The target is a CheW-like domain-containing protein from Betaproteobacteria: MSSTAPNDTAAQFLTFALGEEVFAMDIRTVREIIQHGPMTTVPLMPSFVRGVINLRGAVVPVIDLHARFGRPPARVGKKTCIVIFDAMRQIDGLNERVELGLMVDAVSEVIDIPAAQIEPPPNFGTTVRRDFIRGMGKVGARFVIILEPDRAFDVAEMAEICASSQGQQGIPEPLAA

The starting binder is a 72-residue minibinder: SPNNLIIKVKYRGSSEEDVFEVPKSKEEAAIREIRREAARNGISKVLIIRSTDDDGTEEITVLLFPPAGASQ

Predicted starting complex, target first:
Amino acid sequence: MSSTAPNDTAAQFLTFALGEEVFAMDIRTVREIIQHGPMTTVPLMPSFVRGVINLRGAVVPVIDLHARFGRPPARVGKKTCIVIFDAMRQIDGLNERVELGLMVDAVSEVIDIPAAQIEPPPNFGTTVRRDFIRGMGKVGARFVIILEPDRAFDVAEMAEICASSQGQQGIPEPLAA
Amino acid sequence: SPNNLIIKVKYRGSSEEDVFEVPKSKEEAAIREIRREAARNGISKVLIIRSTDDDGTEEITVLLFPPAGASQ
């Protein structure tokens, strides 16, 4: 377990809002941020899957984080965004990247959090399951909940939703430039 | 212009940005070229942020993340 501590390199995180709470996720997995827009609903999906979007020919499931955390479904506002990120999953023994979207109330900023300022998840007092949380980041006088998105979703299930939706004819190609 | 979009390219932590107006039909090619140039300059991470300004003009911000070792 022990290793030589890396010196002073801060990890970078995208911060975003769900209601009054501020969350973060590792910037390295984030590909792009788009405004909320129309989605295609797909029958028999988990309740936290808001729908799918066609992103440059790929079918990307969009997860409503409010619903994933057991809250009422997100209310769309002017700042509502979709954060497109890469989840890593073993599929048939191979590491695969699966693109997913996170519907969030607003994206804020990219911040640096040194490893020394990241604490383990608390044993109580979070509104989100501990196994979804990488840690708690101290940022000035506040803290943010650092999510591990790969733990918050069954990425293999999400990948199968993508494959099934692409096999169904009628999902239009995205508007390409 | 309704046929154009704005691409802003900036380094994280910089207040300065390069601003380009390109035809929407050239969006993908422009982004691809920006990514290639960023890679040639040692940029390992790029974030694309798509938005629409108050007058309905589409904007793309290409946020460049310098390599972690470069700030030492």
């Amino acid at each position: 377990m022990s290793s030589t501590a890396p010196n002073d390199t801060a990890a970078q995180f995208l911060t975003f809002a769900l209601g009054e709470e501020v969350f973060a996720m590792d910037i390295r997995t984030v590909r792009e941020i788009i405004q909320h827009g129309p989605m295609t609903t797909v029958p028999l999906m988990p309740s936290f899957v808001r729908g799918v979007i066609n992103l440059r020919g790929a079918v990307v499931p969009v997860i409503d984080l409010h619903a994933r955390f057991g809250r009422p479904p997100a209310r769309v506002g002017k700042k509502t965004c979709i954060v497109i990120f890469d989840a890593m999953r073993q599929i048939d023994g191979l590491n695969e990247r699966v693109e997913l979207g996170l519907m969030v109330d607003a994206v804020s900023e990219v911040i640096d959090i040194p490893a020394a300022q990241i604490e383990p998840p608390p044993n109580f007092g979070t509104t989100v399951r501990r196994d979804f949380i990488r840690g708690m980041g101290k940022v000035g006088a506040r803290f943010v909940i650092i999510l591990e998105p790969d733990r918050a979703f069954d990425v293999a299930e999400m990948a199968e939703i993508c494959a099934s939706s692409q096999g169904q004819q009628g999902i239009p190609e995205p508007l390409a430039a | 212009s309704p046929n154009n979009l704005i691409i802003k390219v900036k380094y994280r932590g910089s207040s300065e940005e390069d601003v380009f107006e390109v035809p929407k039909s050239k969006e993908e090619a422009a982004i691809r070229e920006i990514r290639r140039e960023a890679a040639r300059n040692g940029i390992s991470k790029v974030l694309i942020i798509r938005s629409t300004d108050d007058d309905g003009t589409e904007e793309i911000t290409v946020l460049l993340f310098p390599p972690a070792g470069a700030s030492q």

The binder's third strand pairs with a target strand running from Arg31 to Gln35. Nearby, the target offers the hydrophobic side chains of Ile27 and Val110, polar Gln12 and acidic Asp112. All structures and outcomes here are computed, with nothing measured in a laboratory. Each candidate is built on the current lead, the best design so far, and compared with it.

What do R12M, R50L and F65H do together? Binder Arg12 hydrogen-bonds to target Gln12 and the Val110 backbone and forms a salt bridge with Asp112. Binder Arg50 pairs with the charge of target Glu32, while binder Phe65 rests on Gln12, Ile27 and Val110.

Prediction: The candidate underperforms badly in silico, with no reliable binding arrangement. Losing both salt bridges may contribute, but the replacements cannot be judged separately.

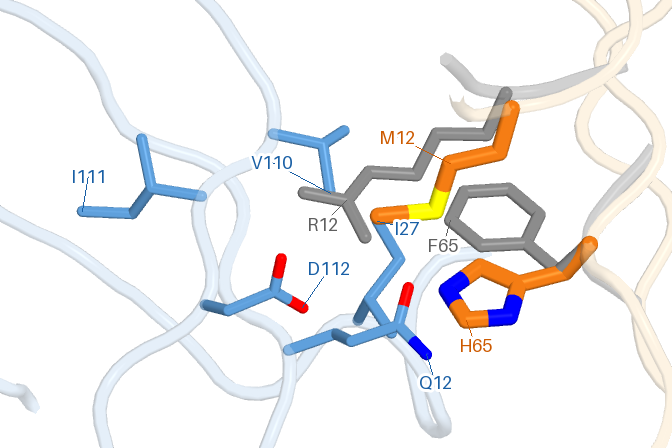
R12M and F65H, overlaid on the earlier pose near target Gln12, Ile27, Val110 and Asp112, with old side chains gray, new ones orange and the target blue. Here and below, any dashes link polar atoms that lie close in one sampled model; the text follows the consensus of the predictions, so the two can differ.

How about R12L, K24A and R50Q? The same binder arginines are replaced, along with loop residue Lys24, which has no lasting target contact.

Prediction: The set is predicted to destabilize the complex greatly, again leaving the binder's placement uncertain. Neither leucine nor glutamine can supply the lost charge, a possible cause.

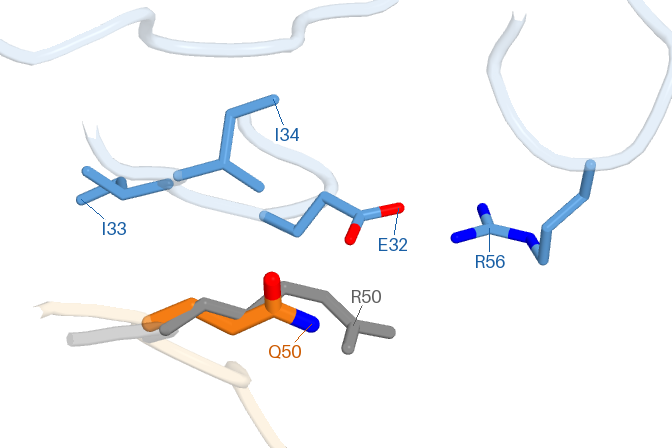
R50Q beside target Glu32, Ile33, Ile34 and Arg56.

What follows from R50K, F65A and Q72R? Besides its salt bridge, binder Arg50 bonds to the target's Ile33 backbone and leans on Ile34. Phe65 covers the hydrophobic patch, and terminal Gln72 makes no steady contact.

Prediction: This candidate falls far behind in silico. The binder shifts, Lys50 only grazes target Gln35, and Ala65 retains just Val110. Keeping a positive charge at 50 does not preserve the strand pairing here, perhaps because alanine leaves the patch underfilled.

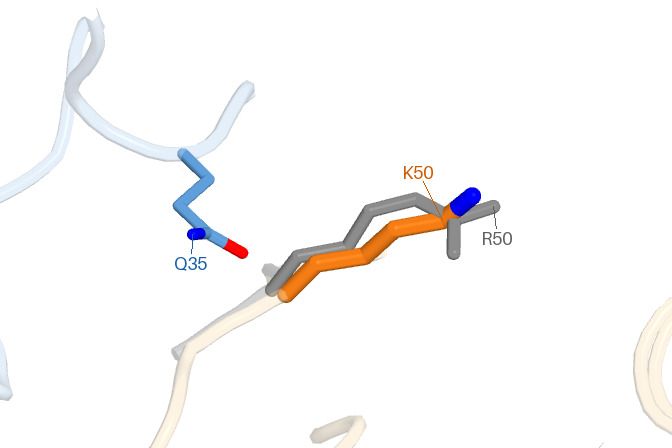
R50K near target Gln35, with the old binder overlaid on the new pose.

What happens with K24F, E28V and S51D? Binder Lys24 is free of the target, helix residue Glu28 brushes target Arg56 and Ala177, and strand residue Ser51 brushes Gln35.

Prediction: Strong destabilization is predicted, and no dependable pose emerges. Such faint original contacts do not explain it, though aspartate is generally a poor strand former.

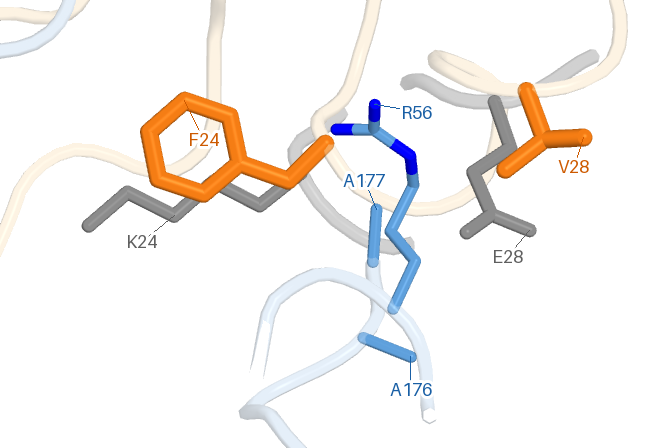
E28V and K24F, overlaid on the earlier pose, with target Arg56, Ala176 and Ala177.

How do K45Y, R50S and F65I fare? Binder Lys45 hydrogen-bonds to the backbone of target Ile27 and Val30, Arg50 reaches Glu32, and Phe65 lies on the patch.

Prediction: The candidate underperforms in silico. Tyr45 lies against target Ile27 and Arg28 without lysine's hydrogen bonds, and Ser50 keeps the strand pairing without the salt bridge. Ile65 still meets Ile27 and Val110. The lost polar contacts, including binder Arg12's hydrogen bonds, may account for the decline.

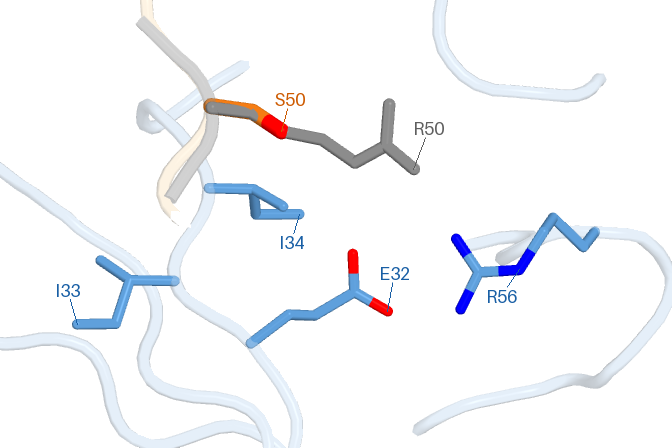
R50S with target Glu32, Ile33, Ile34 and Arg56.

What about I48P, R50Y and A68P? Binder Ile48 makes backbone hydrogen bonds with target Arg31 and Ile33. Arg50 sits near both Glu32 and the like-charged Arg56, and loop residue Ala68 has no stable contact.

Prediction: This set outperforms the starting design in silico and becomes the current lead. Pro48, lacking an amide hydrogen, loses the Arg31 bond but keeps Ile33. Tyr50 rests on Ile34, and Pro68 skims target Thr9. Relief of charge repulsion or stiffening by proline could help, but no single replacement can take the credit.

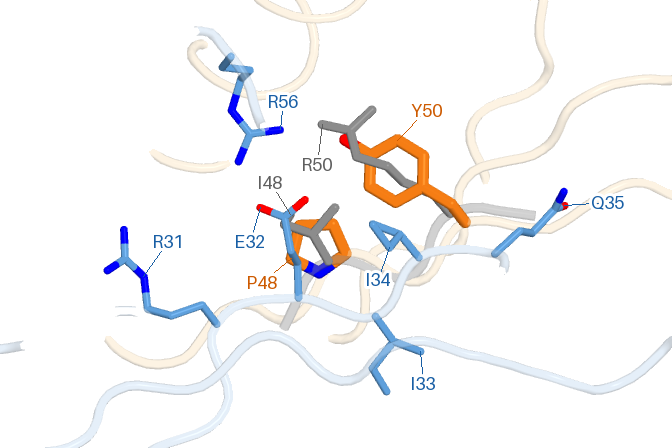
R50Y and I48P along target Arg31 to Gln35, with Arg56.

What does Y50N do alone? Binder Tyr50 bonds to the target's Ile33 backbone and lies against Ile34.

Prediction: The modelled complex is sharply destabilized. Asn50 keeps both contacts, so they do not explain the drop. Asparagine's smaller surface and weak preference for strands are possible reasons.

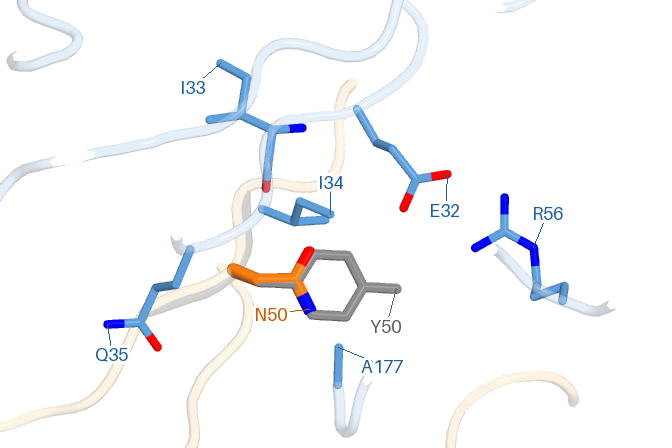
Y50N amid target Glu32, Ile33, Ile34 and Arg56.

Does E17A matter? Binder Glu17 sits in a loop with no regular target contact.

Prediction: Performance in silico is essentially unchanged, and the current lead stays. Alanine makes no contact either, suggesting this charge is dispensable.

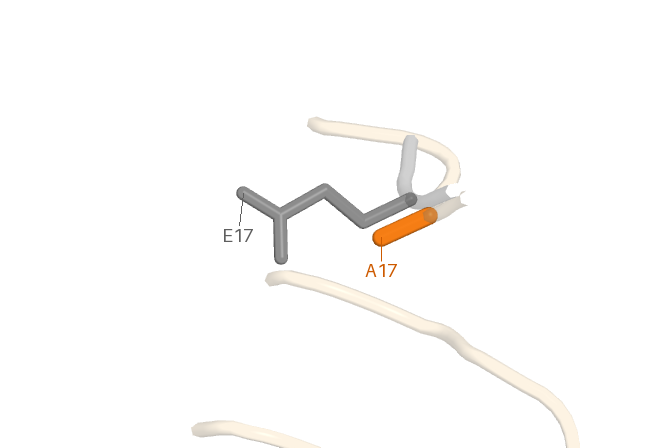
E17A, with no target residue close enough to draw.

How does Y50T compare? It replaces the binder tyrosine lying on target Ile34 with a small, branched residue.

Prediction: Threonine underperforms in silico, though less severely than asparagine. The Ile33 bond survives, but contact with Ile34 goes, as does binder Thr52's backbone bond to target Gln35. Threonine suits strands, yet seems too short to cover this surface.

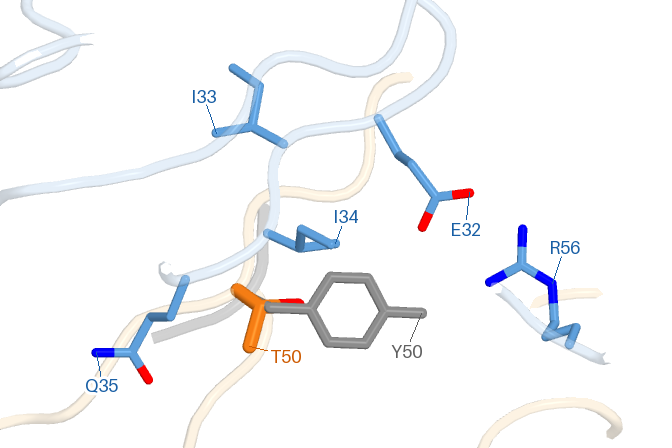
Y50T next to target Glu32, Ile33, Ile34 and Gln35.

What is the effect of F65I by itself? Binder Phe65, on the fourth strand, touches target Gln12, Ile27 and Val110.

Prediction: The replacement is predicted to stabilize the complex and is carried forward. Ile65 keeps Ile27 and Val110 while releasing Gln12, which now hydrogen-bonds to the binder's Pro66 backbone. Binder Pro68 also reaches Ala10, and Tyr50 reaches Glu32. The compact side chain probably lets the neighboring loop settle closer. Its earlier appearance with K45Y and R50S shows how companions can mask a gain.

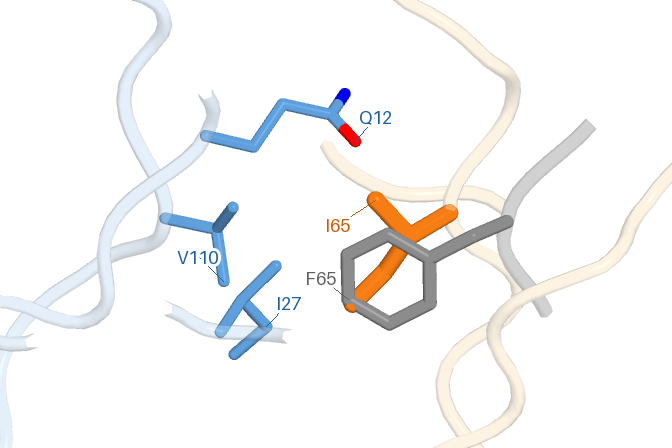
F65I against target Gln12, Ile27 and Val110.

What comes of I65F, P66D and G69D? Binder Ile65 occupies the hydrophobic patch, Pro66 bonds to target Gln12, and Gly69 lightly touches Asp112.

Prediction: In silico, the candidate underperforms the current lead. Phe65 still meets the patch, but Asp66 disengages and Pro68 leaves target Ala10 and Gln12. The restored ring, a looser loop or added negative charge near Asp112 could each contribute.

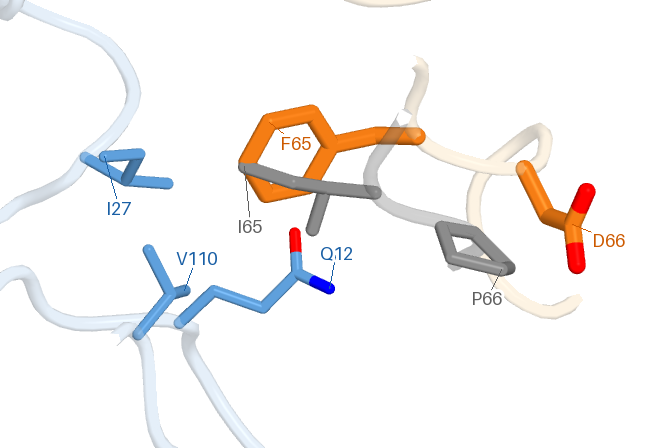
I65F and P66D near target Gln12, Ile27 and Val110.

What does L47F change? Binder Leu47, on the pairing strand, nestles against target Glu32 and Ile33.

Prediction: A large destabilization is computed, with no trustworthy pose. The rigid, bulkier ring probably does not fit where leucine does.

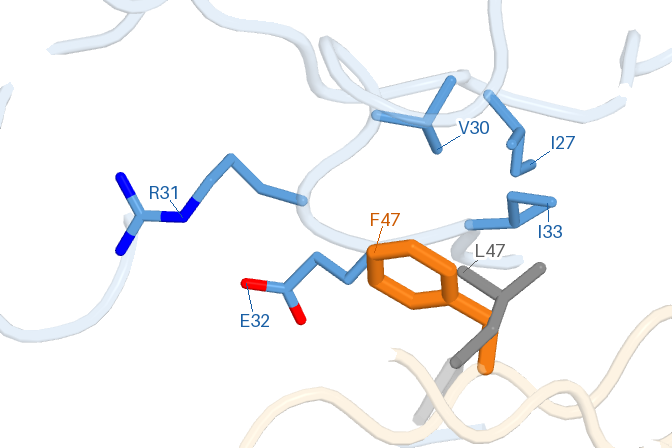
L47F beside target Ile27 and Val30 to Ile33.

How do R35D, P48M and Y50W perform? Binder helix residue Arg35 grazes target Arg31. Pro48 and Tyr50 both touch Glu32 and bond to the Ile33 backbone.

Prediction: The trio underperforms by a wide margin in silico. Trp50 gains a hydrogen bond to Glu32, but Met48 and Asp35 lose their predecessors' contacts with Glu32 and Arg31, respectively. Binder Arg12 and Lys45 also lose bonds to the Val110 and Ile27 backbones, suggesting a disturbance across the interface.

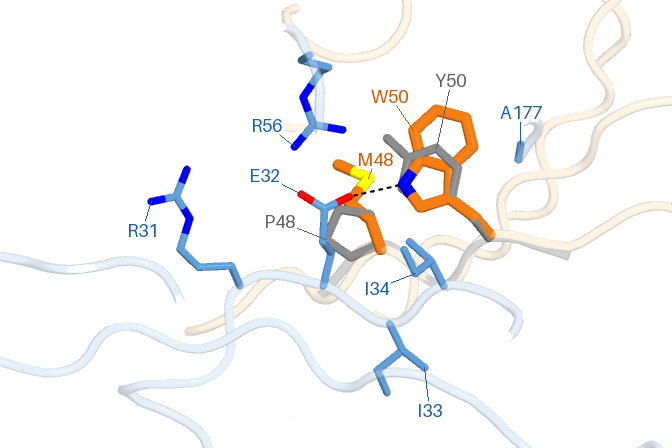
Y50W and P48M with target Arg31 to Ile34, Arg56 and Ala177.

And Y50W with T52Y and P67L? Binder Tyr50 spans target Glu32 and Ile34, Thr52 hydrogen-bonds to Gln35, and Pro67 just reaches Gln12.

Prediction: These are predicted to destabilize the complex heavily. Trp50 misses Glu32, and Tyr52 loses the Gln35 bonds. Leu67 meets target Arg28, while Ile65 leaves Val110. The added bulk may unseat the binder, though tryptophan's own share is unknown.

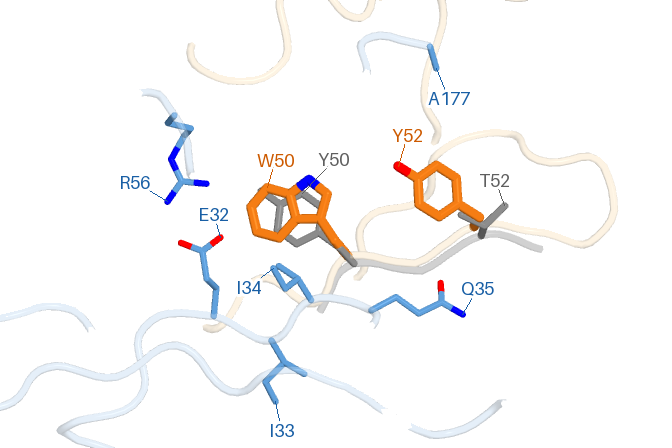
Y50W and T52Y near target Glu32, Ile34 and Gln35.

Where does S51M lead? Binder Ser51 has only a glancing contact with target Gln35.

Prediction: The candidate roughly ties in silico and is not kept. Met51 lies against Gln35, and Tyr50 adds a backbone bond to it. Extra contacts need not improve a prediction.

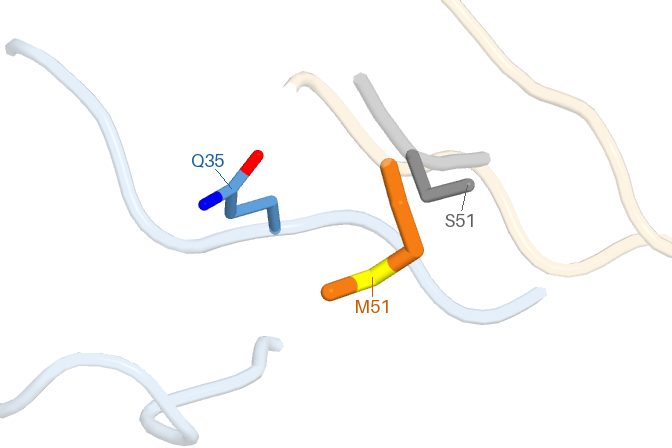
S51M next to target Gln35.

What results from K24M, Y50F and P68R? Binder Lys24 has no steady partner, Tyr50 covers target Glu32 and Ile34, and Pro68 rests on Ala10 and Gln12.

Prediction: The combination underperforms in silico. Phe50 keeps tyrosine's contacts and Met24 stays clear, while Arg68 trades Ala10 for Asp112 without forming a salt bridge. The lost proline is a plausible cause, but the missing hydroxyl cannot be ruled out.

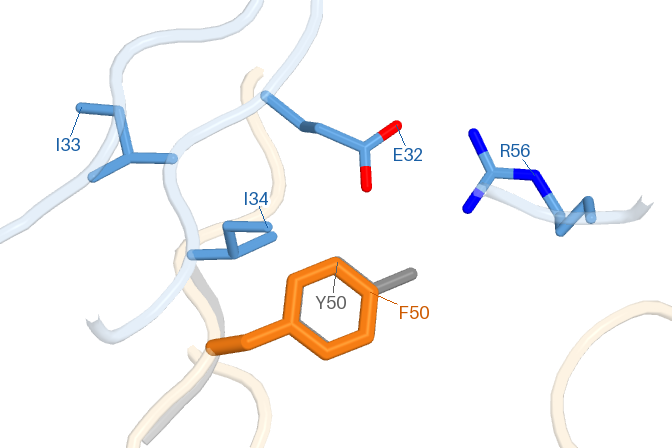
Y50F with target Glu32, Ile33, Ile34 and Arg56.

What difference does R12K make? Binder Arg12 lies along target Val110 and Ile111, bonds to the Val110 backbone and forms a salt bridge with Asp112.

Prediction: Modelled stability holds about level, so arginine stays. Lys12 loses the hydrogen bond but keeps the packing and salt bridge, which suggests that those matter more.

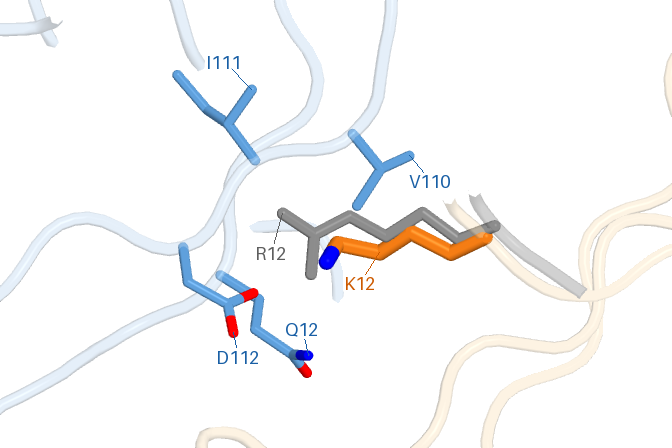
R12K near target Gln12, Val110, Ile111 and Asp112.

The best design overall carries I48P, R50Y, F65I and A68P, and outperforms the start in silico with a confidently predicted interface: SPNNLIIKVKYRGSSEEDVFEVPKSKEEAAIREIRREAARNGISKVLPIYSTDDDGTEEITVLLIPPPGASQ

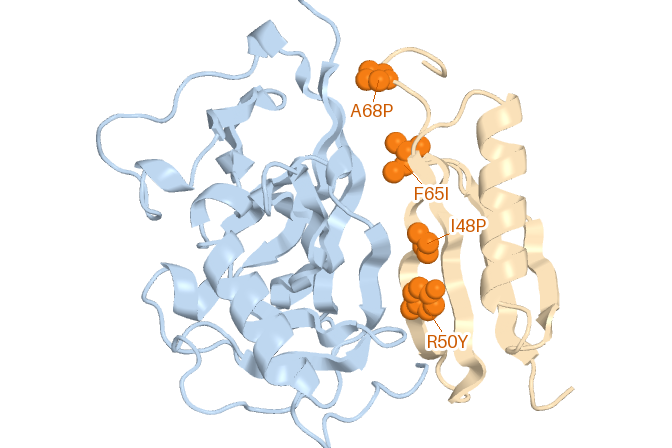
The final complex, with the target pale blue, the binder pale orange and the changed side chains as orange spheres.

For this target, the predictions favor a binder strand paired with Ile33 and Gln35. Along it, they favor leucine over phenylalanine at binder position 47, and tyrosine at 50, covering target Glu32 and Ile34, over asparagine or threonine. Binder Lys45 and Thr52 supply hydrogen bonds at either end, although neither is tested alone.

Beside the strand, the predictions favor compact, hydrophobic isoleucine at 65 against target Ile27 and Val110, and accept either arginine or lysine at 12 facing Asp112. Prolines at 48, 66 and 68 belong to the best design, but their separate contributions are unknown. The changes to avoid are extra bulk at 47 or 65 and small polar side chains at 50, with caution also warranted about removing the charge at 12.